The target is a recombinase family protein from Vagococcus fluvialis.

Target sequence: MGKMGYVYLSIDESYVKEQIEAIQNFGVKQTIFDEKDIMKLKSGSELVIYELKSLGKSLTQMPAFFLKLTKKNIHLTIIQKDDSLNYLTDEQYFAILSDLAEMDRFIISERTTKGIQEAKRSGRIGGRPRISEEKIKEIKYLYHKQSYTLREIVEKCDVSLGTAYKYIHD

Starting binder: SLEEEIEKIIDEFEESLEEYEKIKDKNERLEFLKKMMDEIIEMIAKANPEKKRVLRQLLMVAILLYAIVLQ

Every structure and binding effect described here is predicted by computation, not measured.

What happens with p.Gln57Met, where the binder's glutamine on helix 3 hydrogen-bonds to target Thr70 and the backbone of Ile74 and Leu76? Predicted affinity is lower, and the starting design remains the incumbent. No reliable pose emerges, probably because methionine cannot reproduce those bonds.

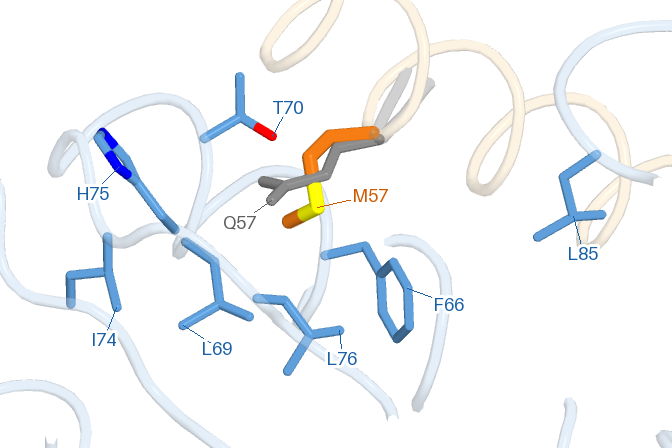
The p.Gln57Met site near target Thr70, Ile74 and Leu76, with the old side chain gray, the new orange and target residues blue. Only one of the repeated predictions is pictured each time, with dashes for its possible hydrogen bonds; only those that persist from model to model count as bonds in the text.

What about p.Leu58Asn, p.Val61Phe and p.Ile63Glu, where leucine meets target Thr70, valine meets Pro63, Phe66 and Leu67, and isoleucine meets Ile96? This variant is a poorer predicted binder and is dropped. Its placement is uncertain; polar groups on a greasy surface or crowding by the ring could be responsible.

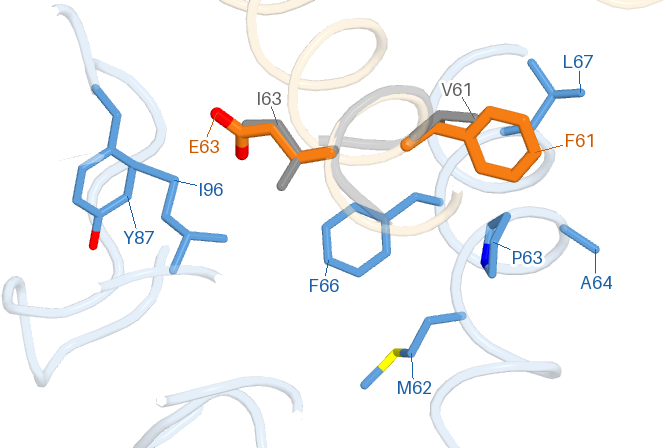
Mutations p.Val61Phe and p.Ile63Glu, overlaid on the incumbent's pose near target Pro63, Phe66, Leu67 and Ile96.

How does p.Ile41Gln fare, replacing a helix 2 residue that rests against target Leu88? The modelled interaction gets stronger, making this the incumbent. Glutamine only grazes Leu88, while binder Ile44 gains contact with target Asn86. An amide may suit this loop, whose backbone offers polar partners.

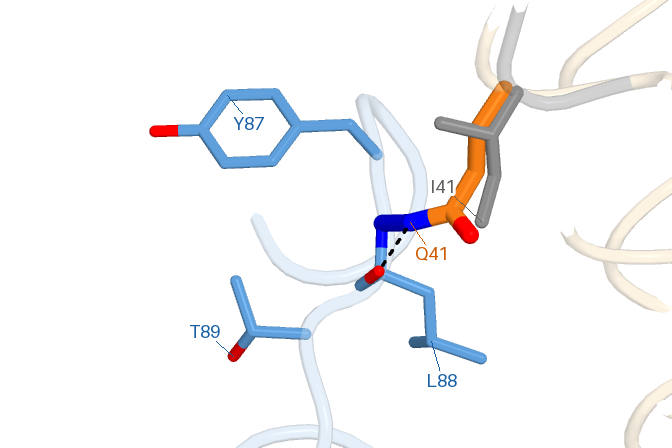
Mutation p.Ile41Gln beside target Tyr87, Leu88 and Thr89.

What follows from p.Lys52Arg, p.Val61Ile and p.Leu64Met? The lysine has no steady partner, the valine touches target Pro63, Phe66 and Leu67, and the leucine touches Met62, Pro63, Phe66 and Leu100. Predicted affinity is higher, and all three are kept. Binder Arg52 brushes target Asn86, Ile61 keeps valine's partners, and Met64 additionally reaches target Leu52 and Leu59, though binder Ile63 and Gln71 each lose some packing. Fuller occupation of the hydrophobic patch may explain the gain.

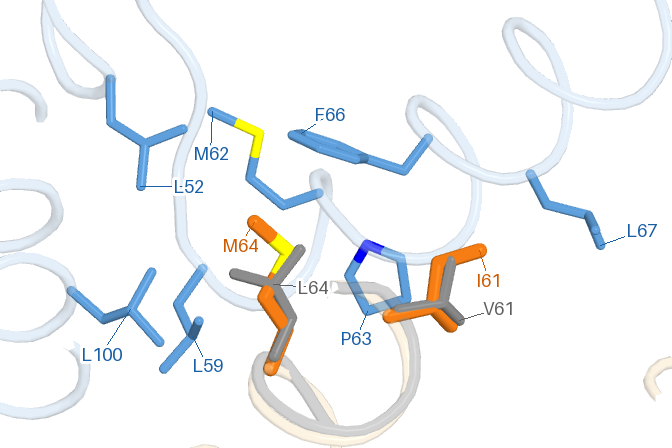
Mutations p.Leu64Met and p.Val61Ile among target Leu52, Leu59, Pro63 and Phe66.

And p.Ile6Lys, p.Lys34Glu and p.Tyr66Thr, where only the tyrosine has a steady contact, with target Tyr93? The predicted effect is strongly positive, and this variant becomes the incumbent. Binder Lys6 hydrogen-bonds to target Asn73, Glu34 finds no partner, and Thr66 skims target Tyr93. Binder Ile10 and Gln71 pick up target Lys71 and Leu59 respectively, while Met64 loses target Leu52. The new hydrogen bond may help, but no mutation is tested alone.

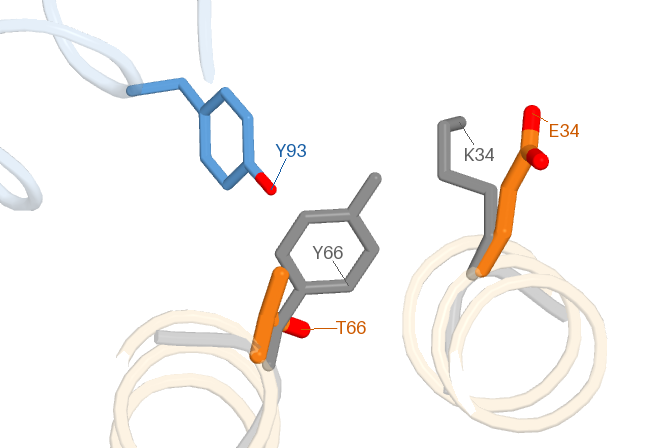
Mutations p.Tyr66Thr and p.Lys34Glu, with target Tyr93.

Does p.Leu65Lys matter, given that the leucine lies against target Pro63? Predicted affinity is essentially unchanged, so the incumbent stays. Lysine also touches Pro63, its hydrocarbon stem presumably standing in for leucine.

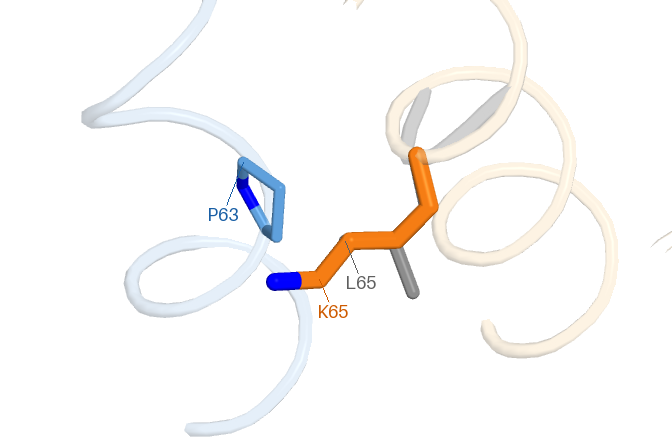
Mutation p.Leu65Lys next to target Pro63.

What do p.Lys6His, p.Val54Ile and p.Met60Glu do? The lysine bonds to target Asn73, the valine grazes Thr70, and the methionine sits against Phe66 and Ile96. The modelled interaction gets much weaker, and the variant is discarded. It has no dependable pose; burying glutamate's charge among hydrophobic residues is a plausible cause.

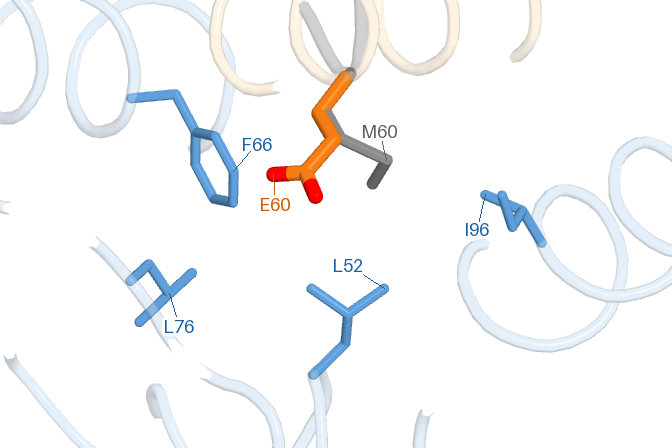
Mutation p.Met60Glu, overlaid on the incumbent's pose near target Phe66 and Ile96.

How does p.Gln57Met play out in the present incumbent, where glutamine still bonds to target Thr70, Ile74 and Leu76? It is expected to reduce affinity greatly and is not kept. Again the binder cannot be placed reliably, suggesting that the intervening changes do not make these bonds dispensable.

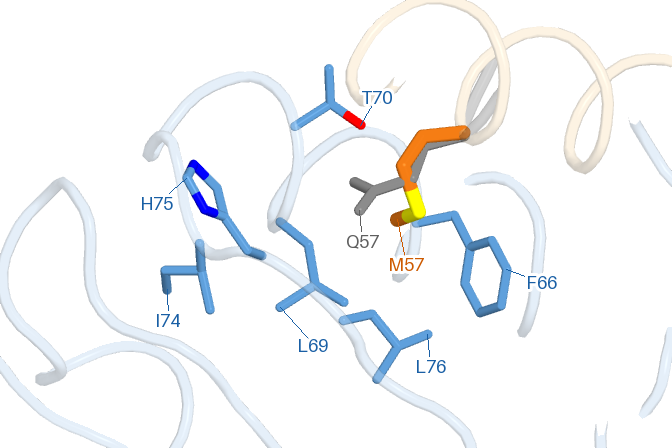
Mutation p.Gln57Met with target Thr70, Ile74 and Leu76.

What should we expect from p.Lys6Ile, p.Ile61Val and p.Thr66Phe? The lysine bonds to target Asn73, the isoleucine touches Pro63, Phe66 and Leu67, and the threonine skims Tyr93. Predicted affinity is far lower, and the incumbent stands. Binder Val61 keeps the same partners, but Ile6 and Phe66 of the binder have no steady ones. Binder Phe13 gains target Leu67, while Met60 loses target Ile96. The missing hydrogen bond and looser packing may both contribute.

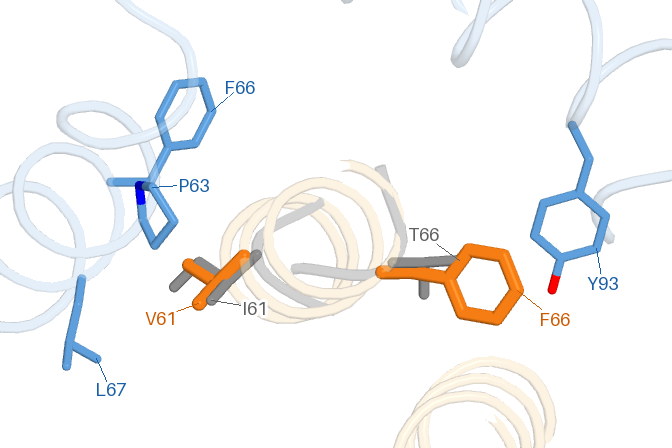
Mutations p.Ile61Val and p.Thr66Phe with target Pro63, Phe66, Leu67 and Tyr93.

Where do p.Phe13Met, p.Ala67Leu and p.Gln71Ser lead? The phenylalanine brushes target Leu67, the alanine nestles against Leu59 and Leu100, and the glutamine touches Leu59 and hydrogen-bonds to Asp104. The result is a much poorer predicted binder, which is set aside. Without a trustworthy pose, we can only suspect that leucine overfills alanine's space or that serine reaches too little.

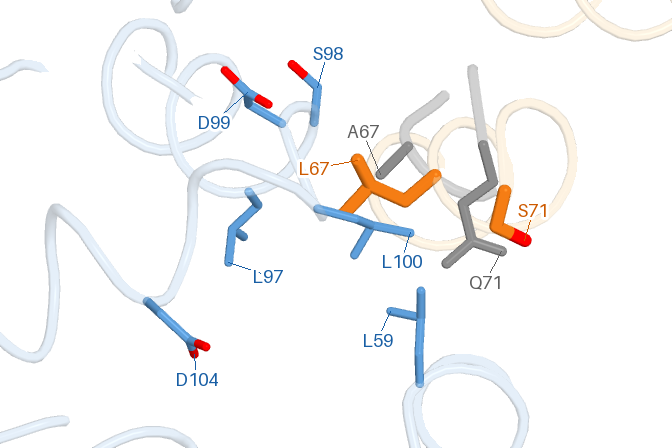
Mutations p.Ala67Leu and p.Gln71Ser near target Leu59, Leu100 and Asp104.

What of p.Glu14Phe, on helix 1, where glutamate lies against target Leu67 and Lys71 and forms a salt bridge with the latter? The predicted effect is strongly negative, so glutamate stays. No convincing pose is found, and since a neutral ring cannot form that bridge, the charge pair probably matters.

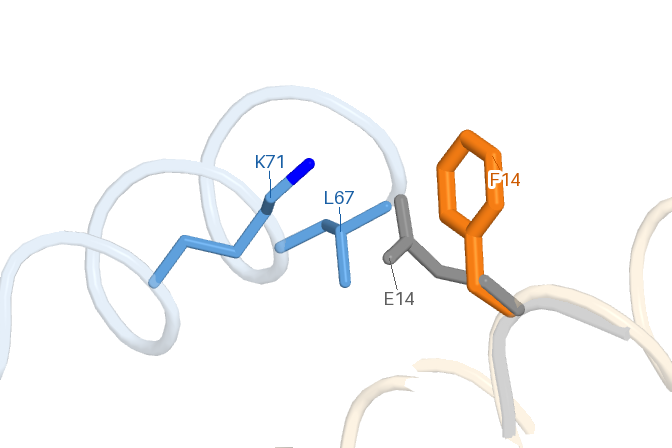
Mutation p.Glu14Phe, overlaid on the incumbent's pose beside target Leu67 and Lys71.

How do p.Arg52Lys, p.Met64Phe and p.Thr66Ser fare together? The arginine and threonine lightly touch target Asn86 and Tyr93 respectively, and the methionine meets Met62, Pro63, Phe66 and Leu100. The modelled interaction gets far weaker, and none is retained. Binder Phe64 adds target Leu52 and Leu59, and Ser66 hydrogen-bonds to target Tyr93, while binder Lys52 has no steady partner and Glu14 loses target Leu67. These contacts do not readily explain the drop, though the rigid ring may fit awkwardly.

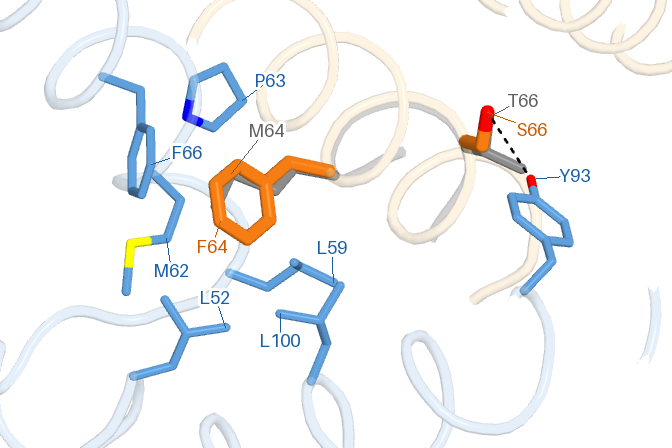
Mutations p.Met64Phe and p.Thr66Ser with target Leu52, Leu59, Phe66 and Tyr93.

What comes of p.Glu21Tyr, p.Glu39Asp and p.Arg56Gln, where only the arginine has a steady contact, a hydrogen bond to the backbone of target Leu85? Predicted affinity is much lower, leaving the incumbent in place. Binder Gln56 bonds to target Asn86 instead, and the other two remain unengaged. Binder Met60 gains target Leu85, but Gln41 loses a bond it makes in the incumbent to the backbone of target Leu88. Losing these backbone bonds may be the cost.

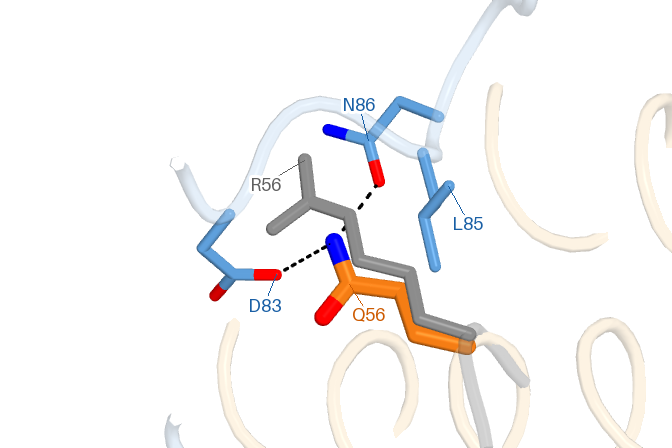
Mutation p.Arg56Gln near target Asp83, Leu85 and Asn86.

And if we combine p.Gln41Lys, p.Arg52Lys and p.Met64Leu? The glutamine bonds to the backbone of target Leu88, the arginine brushes Asn86, and the methionine meets Met62, Pro63, Phe66 and Leu100. The set is expected to reduce affinity sharply and is dropped. Binder Lys41 touches target Leu88 without the bond, Lys52 is unengaged, and Leu64 keeps methionine's partners. Binder Arg56 gains packing against target Asn86, and Met60 trades target Ile96 for Leu85. The lost bond or altered packing could be responsible.

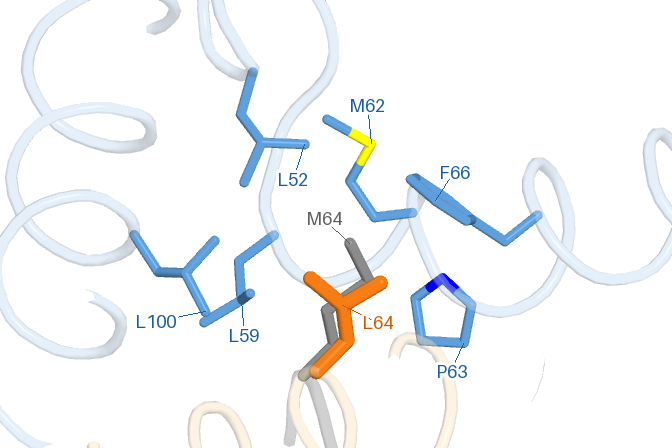
Mutation p.Met64Leu among target Met62, Pro63, Phe66 and Leu100.

What happens when p.Glu34Gln accompanies p.Met64Phe and p.Thr66Ser? The glutamate has no steady partner, the methionine occupies the patch around target Phe66, and the threonine skims target Tyr93. This is a far poorer predicted binder, and the incumbent holds. The ring again reaches target Leu52 and Leu59, serine grazes Tyr93, and glutamine stays unengaged. Binder Ile68 gains target Thr60, but binder Met60 and Ile63 lose target Ile96, and Ile63 also loses Tyr93. The ring may disturb neighbouring packing, although its effect is never separated from serine's.

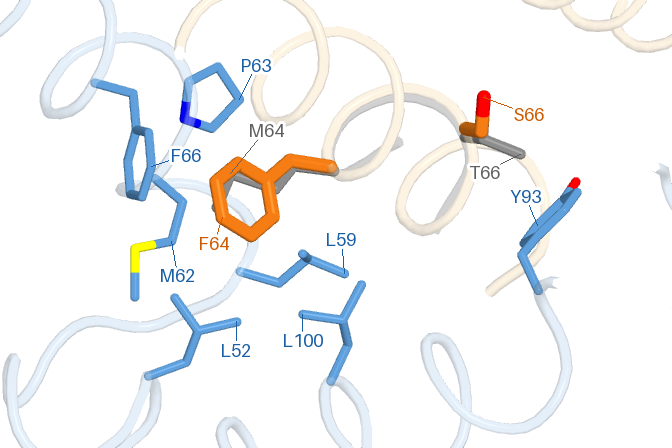
Mutations p.Met64Phe and p.Thr66Ser beside target Pro63, Phe66, Tyr93 and Leu100.

How about p.Met37Leu, p.Gln57Tyr and p.Ile63Tyr? The methionine touches target Tyr93, the glutamine bonds to Thr70, Ile74 and Leu76, and the isoleucine touches Tyr93 and Ile96. The predicted effect is large and negative, so none is adopted. The pose is unresolved; loss of glutamine's bonds is a likely contributor, as with methionine there.

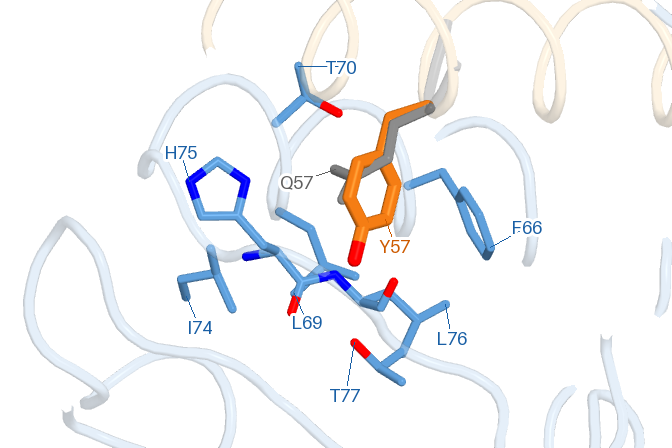
Mutation p.Gln57Tyr, overlaid on the incumbent's pose near target Thr70, Ile74 and Leu76.

What do p.Lys35Gln, p.Asp38Lys and p.Pro49Glu do, when none of the old residues steadily touches the target? The modelled interaction gets stronger, and this variant becomes the incumbent. The new residues make no steady contact either, though binder Met60 gains target Leu85. Direct contacts explain little; a change in helix stability or surface charge is possible.

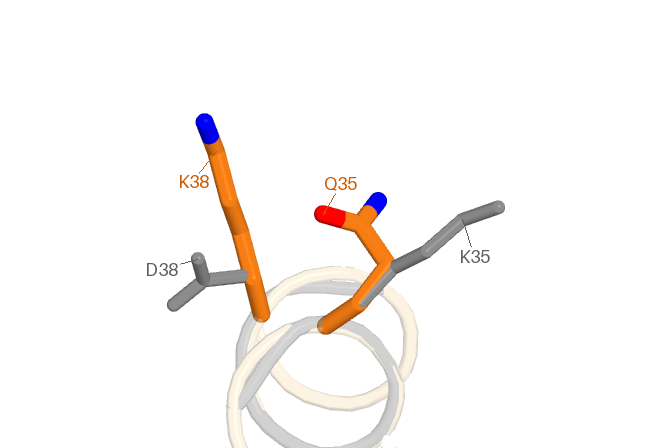
Mutations p.Lys35Gln and p.Asp38Lys, with no target residue near enough to draw.

This last incumbent is the best design overall and a far better predicted binder than the start. It carries p.Ile6Lys, p.Lys34Glu, p.Lys35Gln, p.Asp38Lys, p.Ile41Gln, p.Pro49Glu, p.Lys52Arg, p.Val61Ile, p.Leu64Met and p.Tyr66Thr.

Final binder: SLEEEKEKIIDEFEESLEEYEKIKDKNERLEFLEQMMKEIQEMIAKANEEKRRVLRQLLMIAIMLTAIVLQ

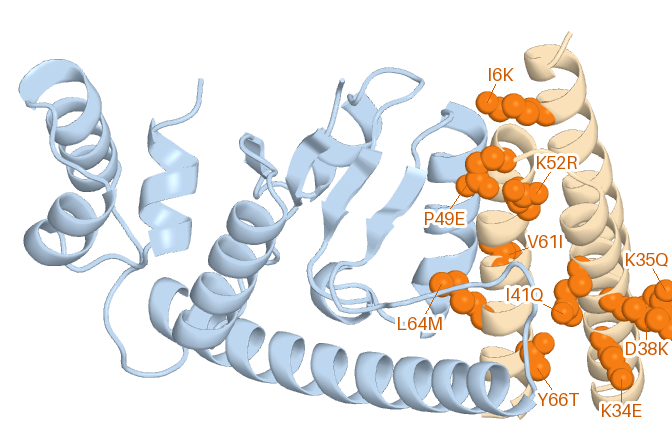
The whole final complex, with the target pale blue, the binder pale orange and side chains that differ from the start as orange spheres.

So what does this target want from a binder? The predictions favor a nonpolar face on helix 3, with binder Met60, Ile61, Ile63, Met64, Ala67 and Ile68 covering the target surface around Leu59, Pro63, Phe66, Ile96 and Leu100. Beside it they favor well-matched polar groups. Single mutations support binder Gln57, bonding to target Thr70 and the nearby backbone, and binder Glu14, paired with target Lys71. They also favor glutamine over isoleucine at binder position 41 and tolerate lysine at 65. Support for binder Lys6, Arg52, Arg56 and Thr66, and for the exact nonpolar residues, comes only from combined mutations.

The predictions argue most clearly against giving up the binder's amide at 57 or its charge at 14. More tentatively, they disfavor glutamate at binder positions 60 and 63, aromatic rings at 61, 63, 64 and 66, and extra bulk at 67, even where a larger side chain touches more of the target.